# Fitting a nanobody to a phage ssDNA-binding protein

The surface this nanobody covers is a patchwork of helix, strand and loop. An aromatic ring lies among small nonpolar residues, with acidic side chains and accessible backbone nearby. It belongs to the target, a single-stranded DNA-binding protein from Demerecviridae. All structures here are models, and every effect on binding is a prediction drawn from them rather than a measurement.

Target sequence: MVKLKNHRACVVGSRNIDELDRHRIMVIGELLAKLGVAGASGNALGSDKEWDDYIFVQHFLPWNGYNDGFETDDAQMLSIDTCPEALLMEARRIAEEHHPAWDHLKRGGRAMHTRNVFQALGTSLSPETMADLTIYTASETPARVVKGGTRTAVEISRSYGIPTFNLRFTSDFEELKAILEEMLEN

Starting nanobody: QVQLVESGGGSAQPGGSLRLSCAVSGSDFNVHQAGWFRQAPGKQRELVARILGSRGRTNYADSVKGRFTISRDNGWNTVYLQSNSLKPEDSAVYYCNVIAVSRSTKRIENYWGQGTQVTVSS

The predicted pose of the binder on its target:
Amino acid sequence: MVKLKNHRACVVGSRNIDELDRHRIMVIGELLAKLGVAGASGNALGSDKEWDDYIFVQHFLPWNGYNDGFETDDAQMLSIDTCPEALLMEARRIAEEHHPAWDHLKRGGRAMHTRNVFQALGTSLSPETMADLTIYTASETPARVVKGGTRTAVEISRSYGIPTFNLRFTSDFEELKAILEEMLEN
Amino acid sequence: QVQLVESGGGSAQPGGSLRLSCAVSGSDFNVHQAGWFRQAPGKQRELVARILGSRGRTNYADSVKGRFTISRDNGWNTVYLQSNSLKPEDSAVYYCNVIAVSRSTKRIENYWGQGTQVTVSS
């Protein structure tokens, strides 16, 4: 069940999105804007940046310079480069718990997965900053295992009880749309 | 924390104008977006206009395009909605909304005003 406690959505997904993906992001994004919901993402091409057209998105970077993004004084862009060490270590521990081949990742891969923790759990990695829902656009296996780099954010979301919706599944898209429309009626 | 106080509502004749203002006060925040929403009795709250970012990108509901203009001062101390060519269907309570980020915690925070009534005679 989706409840807007923090008015924050983790909005993530594939770097390669098609026109149906863009349309569904538009439909959901316009509903989120009406509800005053902001997003958290990772400044990647494709899905991450598409949300910028519809809602305010706070982007988390795995390093300064990622996809031409740099940390900003107004915190629209935040980098794990400047994250307090204790918080960074906690984010890394959470990422490692959700990546079975963590020890085989290179430094960049570890940074990417560590950054993904903040997309789901927010700036304090706590109930006060965690997403109310996670909305993604990515391929999945029939067992609903997410393919690609989006997997970490989705799996962390699921483990923390954050509802997840893949806009590439028509049933998820229609369910989420109906949930948000219902919230606007009340 | 942020406080929002709307003003400028009231009564208007069809074809008239009202200028709504939202005073934004508080400390420890950077404003990233402001918007005006409205809600008429028995209807959903709807987005009327929003202004996003330092470059001032704007979006409007189709029902108000060309008639309403959102703006803000450079410091985000005041957000405005210039509402021209008013129609009876524009009658509603208008709410100011601000999305801000706390400087100390980097948290996204969402703030709403108490609303100001706009009534356009039929």
């Amino acid at each position: 069940m989706v409840k807007l406690k923090n008015h924050r959505a983790c909005v993530v997904g594939s770097r390669n999105i098609d026109e149906l993906d863009r349309h569904r992001i538009m439909v959901i994004g316009e509903l989120l804007a009406k509800l005053g919901v902001a997003g958290a993402s990772g400044n990647a091409l494709g899905s991450d940046k598409e949300w910028d057209d519809y809602i305010f998105v706070q982007h988390f970077l795995p390093w300064n310079g990622y996809n031409d993004g740099f940390e900003t004084d107004d915190a629209q862009m935040l980098s794990i480069d400047t994250c307090p060490e204790a918080l960074l270590m906690e984010a890394r521990r959470i990422a490692e718990e959700h990546h079975p081949a963590w020890d085989h990742l290179k430094r960049g891969g570890r940074a990417m997965h560590t950054r993904n923790v903040f997309q789901a759990l927010g700036t304090s990695l706590s109930p006060e900053t965690m997403a109310d829902l996670t909305i993604y656009t990515a391929s999945e296996t029939p067992a609903r295992v997410v393919k690609g780099g989006t997997r970490t954010a989705v799996e962390i979301s699921r483990s923390y009880g954050i509802p997840t919706f893949n806009l590439r599944f028509t049933s998820d898209f229609e369910e989420l749309k109906a949930i948000l429309e219902e919230m606007l009626e009340n | 924390q942020v406080q929002l106080v709307e003003s400028g509502g009231g009564s208007a004749q069809p074809g008239g104008s009202l200028r709504l203002s939202c005073a934004v006060s508080g400390s420890d925040f950077n404003v990233h977006q402001a918007g005006w929403f409205r809600q008429a009795p028995g209807k959903q709250r709807e987005l009327v206009a929003r202004i996003l970012g330092s470059r001032g990108r704007t979006n409007y509901a189709d029902s108000v395009k060309g008639r309403f203009t959102i703006s803000r001062d450079n410091g985000w101390n005041t957000v405005y909605l210039q509402s021209n060519s008013l129609k009876p269907e524009d009658s509603a309570v208008y709410y100011c909304n601000v999305i801000a980020v706390s400087r100390s915690t980097k948290r996204i925070e969402n703030y709403w005003g108490q609303g100001t009534q706009v009534t356009v005679s039929s």

Residues are numbered sequentially along each chain, without an antibody numbering scheme. At the start, the binder's CDR1 meets the target's Phe56, Asp74 and Gln76, while CDR2 reaches Asp53 and Phe56. CDR3 stretches from Gly36 and Ala38 across Phe56 and Gln58 to Thr123 and Thr129. Each step mutates the current lead, the best design so far, and is compared with it.

## 1. Arg50 to Ile

Q: What happens when the binder's Arg50, in CDR2, becomes nonpolar?

A: Arg50 to Ile comes out ahead in the prediction and is carried forward. Arginine hydrogen-bonds to the backbone of target Asp53, whereas isoleucine rests against target Ala33 in a helix. Binder Gln33 gains a hydrogen bond to the target's Phe56 backbone, and binder Leu52 shifts from Phe56 to Tyr54. Removing a charge beside the small, nonpolar Ala33 may let this region settle more comfortably.

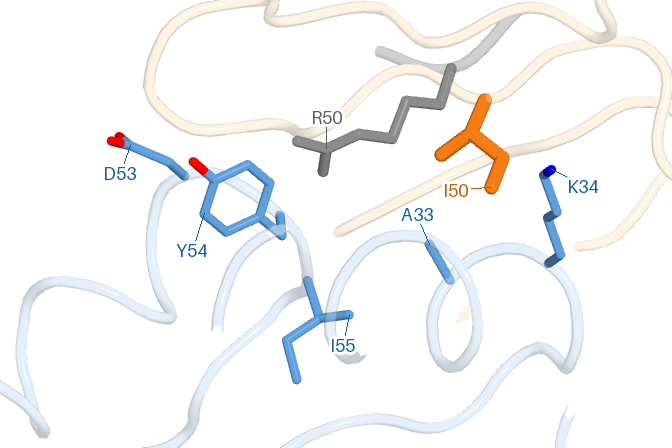
Arg50 to Ile near target Ala33, Asp53 and Tyr54, with the old side chain gray, the new one orange and target residues blue. Throughout, dashed lines are the polar contacts of just the one model drawn; the text counts only contacts that most of the models share.

## 2. His32 to Met

Q: How does methionine compare with the binder's histidine in CDR1?

A: The prediction puts His32 to Met behind the current lead. Both side chains lie against target Phe56, Asp74 and Gln76, but only histidine hydrogen-bonds to the Asp74 backbone. Methionine has no donor in its side chain, so the missing bond is a likely cost.

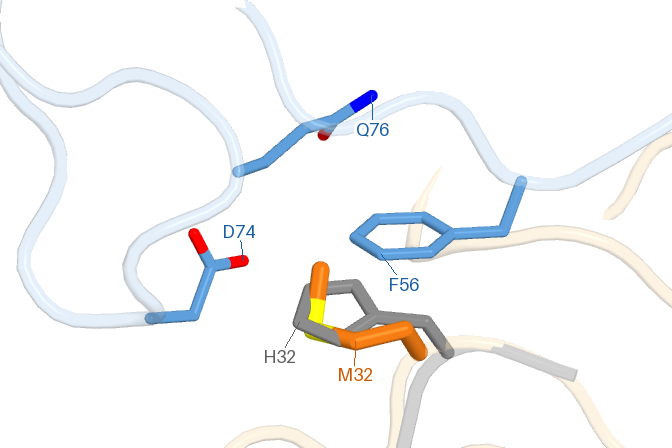
His32 to Met beside target Phe56, Asp74 and Gln76.

## 3. Leu52 to Asp

Q: What does an acid do at binder position 52, in CDR2?

A: Leu52 to Asp comes out far behind in the prediction. Leucine nestles against target Tyr54 and Ile55, while aspartate finds no lasting partner. The bond from binder Gln33 to the Phe56 backbone also disappears. A negative charge probably suits neither this hydrophobic patch nor the nearby target Asp52 and Asp53.

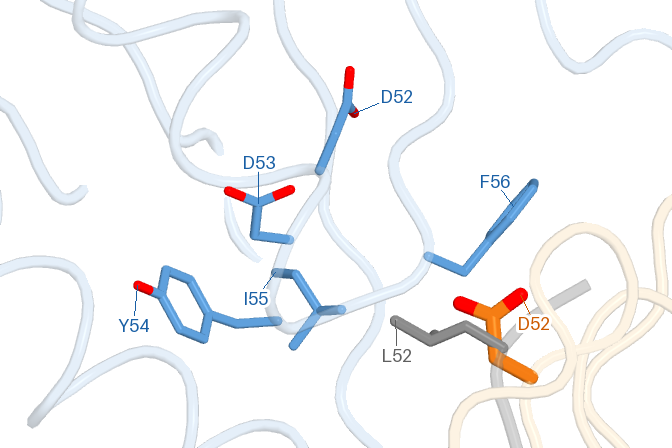
Leu52 to Asp beside the target stretch from Asp52 to Phe56.

## 4. Ile99 to Tyr

Q: How does an aromatic ring fare at binder position 99, in CDR3?

A: With Ile99 to Tyr, the design falls far behind in the prediction. Isoleucine sits against target Gly36 and Ala38. The tyrosine variant cannot be placed reliably on the target, so its contacts are unknown. The ring may be too large for a spot so close to the target's backbone.

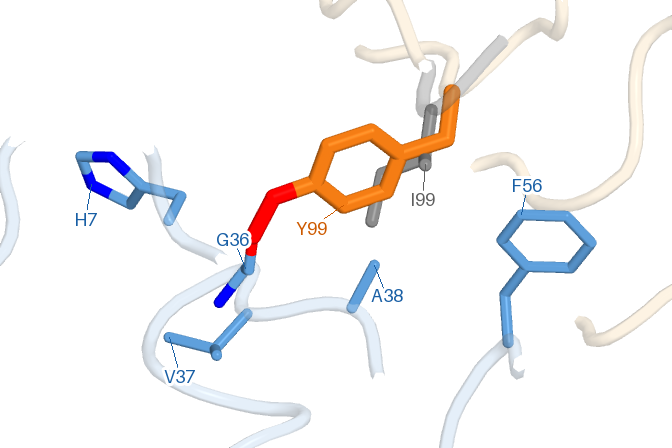
Ile99 to Tyr near target Gly36, Ala38 and Phe56.

## 5. Lys106 to Thr

Q: What follows from shortening the binder's Lys106 in CDR3?

A: Lys106 to Thr lands far behind in the prediction. The residue's backbone still hydrogen-bonds to target Gln58, and its contact with Leu78 survives, but it now touches Ala75 instead of Thr123. In CDR1, binder His32 loses target Gln76 and binder Gln33 loses its bond to Phe56. Lysine's long stem may matter because it spans the distance between Leu78 and Thr123.

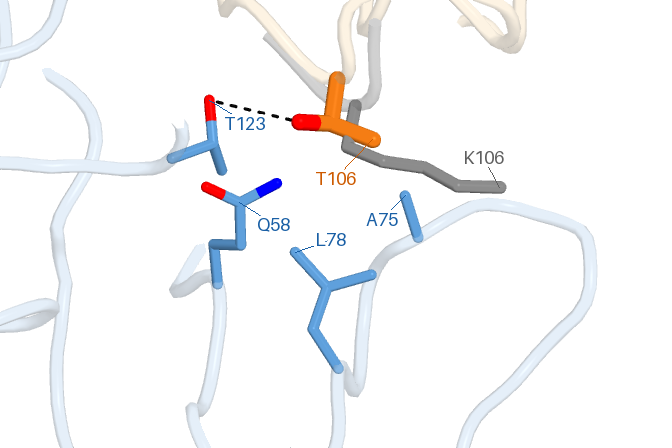
Lys106 to Thr among target Gln58, Ala75, Leu78 and Thr123.

## 6. Arg57 to Lys and Ile108 to Val

Q: What do conservative mutations in the binder's CDR2 and CDR3 do together?

A: Arg57 to Lys with Ile108 to Val comes out ahead in the prediction, and both mutations join the current lead. Arginine hydrogen-bonds to the backbone of target Asp53, whereas lysine forms a salt bridge with its side chain. Valine keeps isoleucine's contacts with target Phe56 and Gln58, but exchanges Ala38 for Arg8. Binder Ile99 also loses touch with Gly36. Either the charge pairing or the smaller side chain could help, and this step cannot separate them.

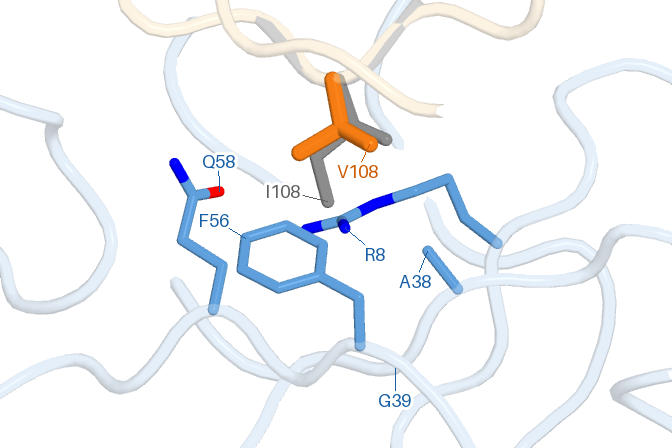
Ile108 to Val near target Arg8, Ala38, Phe56 and Gln58.

## 7. Ile50 to Thr and Arg107 to Tyr

Q: How does the binder respond to hydroxyl groups at positions 50 and 107?

A: The prediction places Ile50 to Thr with Arg107 to Tyr far behind. In the current lead, Ile50 only grazes target Ala33 and Tyr54, and threonine makes no consistent contact. In CDR3, tyrosine keeps arginine's contact with target Thr129 and adds Ser124. These modest changes do not explain so large a drop, and neither mutation can be blamed alone.

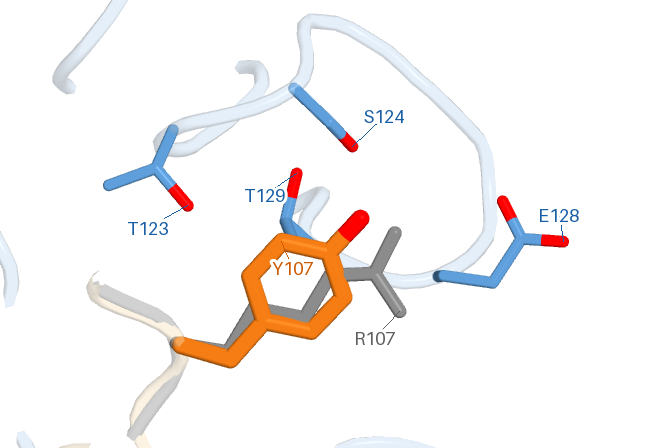
Arg107 to Tyr beside target Thr123, Ser124, Glu128 and Thr129.

## 8. Ile50 to Arg

Q: What happens if arginine returns to binder position 50?

A: Ile50 to Arg comes out behind in the prediction. In place of isoleucine's light contacts, arginine hydrogen-bonds to the backbone of target Asp53 and Tyr54. Binder Leu52 moves from Tyr54 back to Phe56, and binder Lys57 stops resting against Asp53. As in step 1, arginine's bonds may not repay the cost of tucking a charge here and displacing its neighbours.

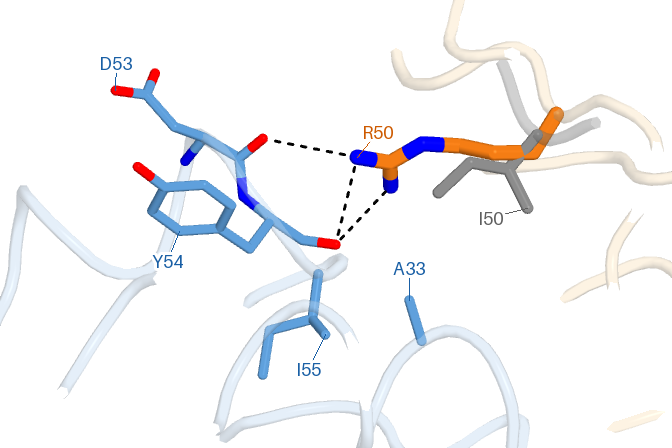
Ile50 to Arg near target Ala33, Asp53, Tyr54 and Ile55.

## 9. Ile99 to Gly

Q: What if binder position 99 has no side chain?

A: Ile99 to Gly ends up far behind in the prediction. Its contact with target Ala38 vanishes, although binder Val108 now reaches that residue. Farther away, binder His32 loses its hold on target Asp74 and Gln76. An empty space and a more flexible backbone could unsettle the interface well beyond the mutation.

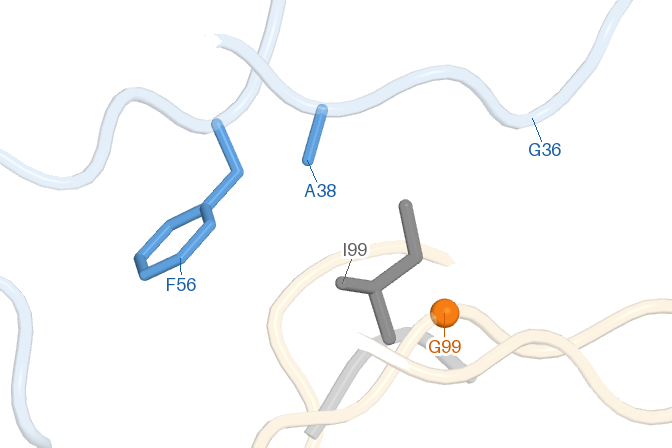
Ile99 to Gly near target Gly36, Ala38 and Phe56.

## 10. Ile99 to Ala

Q: How does a methyl group do at the same position?

A: Ile99 to Ala also comes out far behind in the prediction. Alanine does not maintain the contact with target Ala38, and binder Val108 parts from target Arg8. Alanine lacks glycine's flexibility, which points to lost bulk as the shared problem. Together with the tyrosine result, this suggests a site suited to a medium-sized nonpolar side chain.

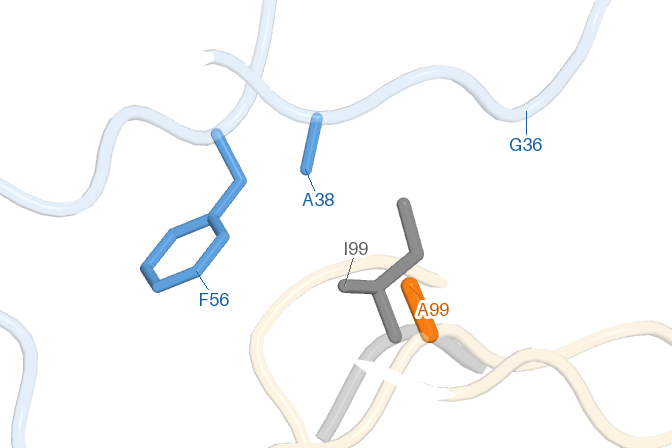
Ile99 to Ala near target Gly36, Ala38 and Phe56.

## 11. Arg55 to Ser and Arg107 to Phe

Q: What is the effect of replacing the binder's arginines at 55 and 107?

A: Arg55 to Ser with Arg107 to Phe comes out about level in the prediction, so the current lead stays. In CDR2, serine gives up a salt bridge to target Asp53. Phenylalanine keeps the contact with target Thr129 and adds Ser124, as tyrosine does. The effects may cancel, or both may be small. A ring at 107 appears tolerable, which casts suspicion on Thr50 in step 7 without settling the matter.

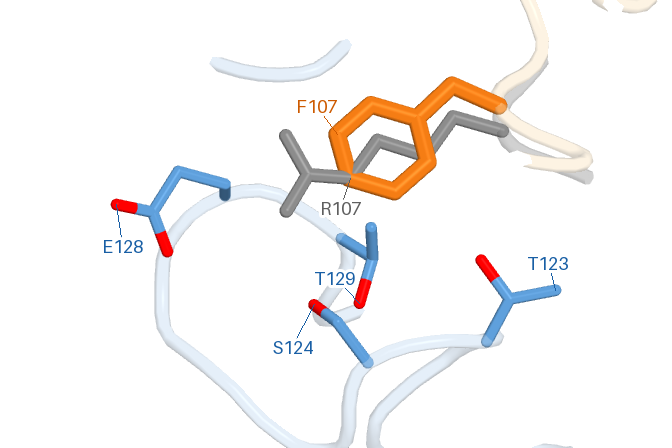
Arg107 to Phe beside target Thr123, Ser124, Glu128 and Thr129.

## 12. His32 to Lys

Q: What does lysine do at binder position 32, next to target Asp74?

A: In the prediction, His32 to Lys trails far behind. Lysine forms a salt bridge with target Asp74, hydrogen-bonds to Gln76 and stays against Phe56. Like methionine, however, it lacks histidine's ring and its bond to the Asp74 backbone. Stripping water from a charged group may add a further penalty, though the contacts alone do not explain the size of the loss.

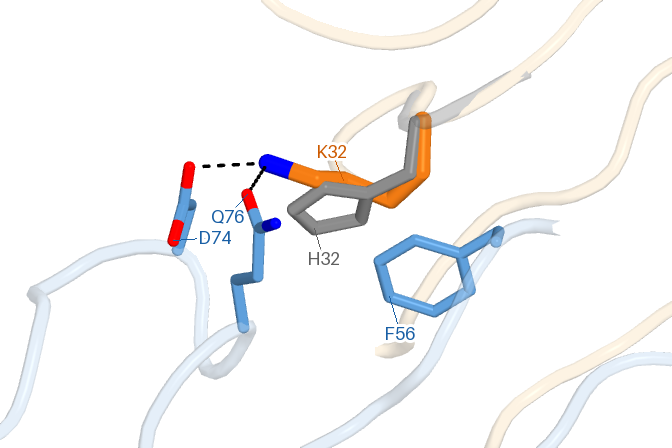
His32 to Lys beside target Phe56, Asp74 and Gln76.

## 13. Ile50 to Tyr

Q: How does a large, uncharged side chain behave at binder position 50?

A: Ile50 to Tyr finishes roughly even in the prediction and is not carried forward. Where isoleucine brushes the target, tyrosine sits against Ala33 and hydrogen-bonds to the Tyr54 backbone. Arginine makes that bond too, so its drawback is more plausibly its charge than its bulk or bonding.

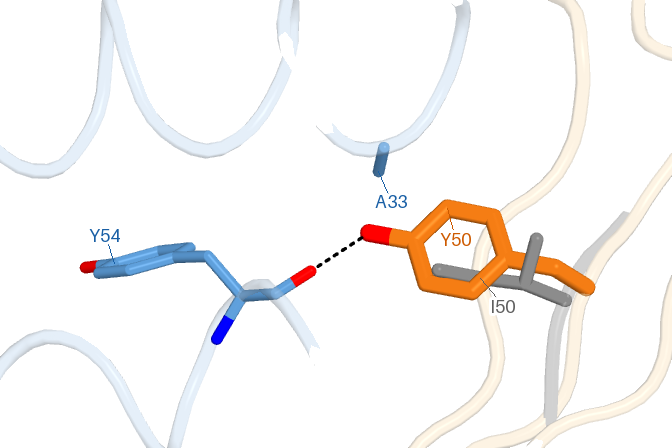
Ile50 to Tyr beside target Ala33 and Tyr54.

## 14. Arg107 to Pro

Q: What does proline do at binder position 107?

A: Arg107 to Pro comes out far behind in the prediction. Arginine lies along target Thr129, while proline only skims Thr123 and Thr129. Proline also restricts the backbone right beside binder Lys106, so it may distort CDR3 in a way that phenylalanine does not.

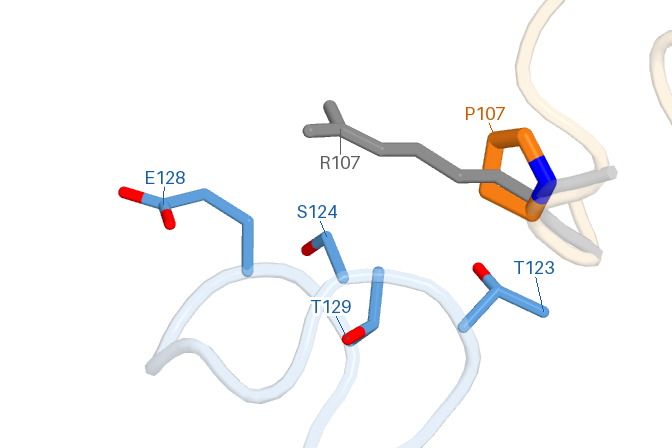
Arg107 to Pro beside target Thr123, Ser124, Glu128 and Thr129.

## 15. Val108 to Ala

Q: What comes of trimming the binder's Val108?

A: Val108 to Ala leaves the prediction essentially unchanged, and valine stays. Valine touches target Arg8, Phe56 and Gln58, whereas alanine keeps only a faint contact with Phe56. Those contacts seem to contribute little, in sharp contrast to position 99.

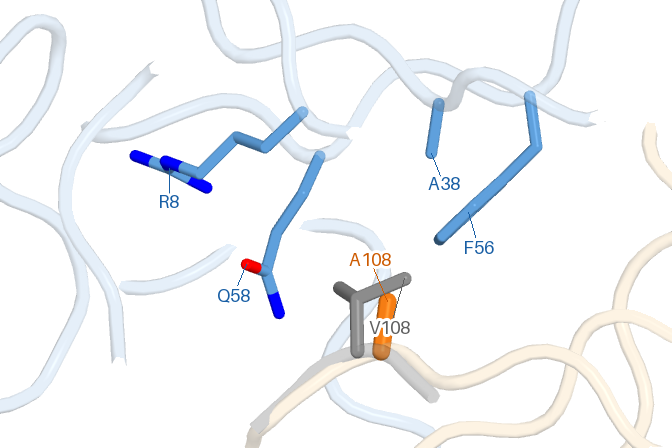
Val108 to Ala near target Arg8, Ala38, Phe56 and Gln58.

## The final design

The best design is the lead from step 6, carrying Arg50 to Ile, Arg57 to Lys and Ile108 to Val. It comes out far ahead of the starting nanobody in the prediction, and its interface is modelled with confidence.

Final nanobody: QVQLVESGGGSAQPGGSLRLSCAVSGSDFNVHQAGWFRQAPGKQRELVAIILGSRGKTNYADSVKGRFTISRDNGWNTVYLQSNSLKPEDSAVYYCNVIAVSRSTKRVENYWGQGTQVTVSS

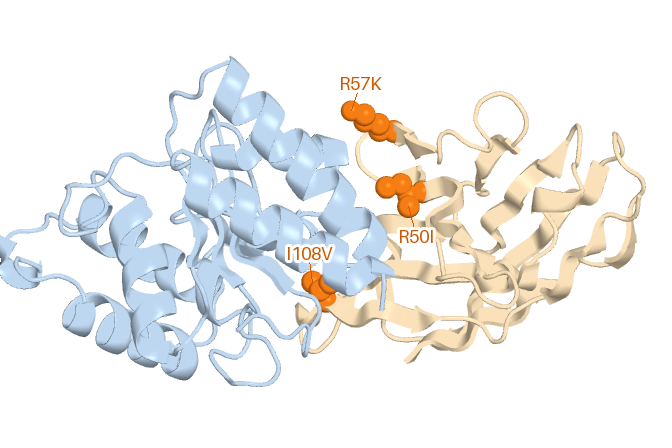
The final complex, with the target pale blue, the binder pale orange and side chains that differ from the start shown as orange spheres.

## What this target wants

The predictions favor a binder that surrounds target Phe56 with closely fitted side chains. Binder position 32 prefers histidine, which meets that ring and bonds to the target's Asp74 backbone. Position 52 suits leucine against target Tyr54 and Ile55, and position 99 suits isoleucine against Ala38. Position 106 prefers the reach of lysine across target Leu78 and Thr123.

Binder position 50 does best with a substantial uncharged residue, isoleucine or tyrosine, near target Ala33. Lysine at 57 pairs with target Asp53, although its benefit is never separated from that of Val108. Position 108 accepts valine or alanine, and 107 appears to accept phenylalanine, at least alongside Ser55.

The predictions argue against arginine at 50, an acid at 52, methionine or lysine at 32, a much smaller or larger residue at 99, threonine at 106 and proline at 107. On this surface, a new salt bridge or hydrogen bond does not by itself improve predicted binding.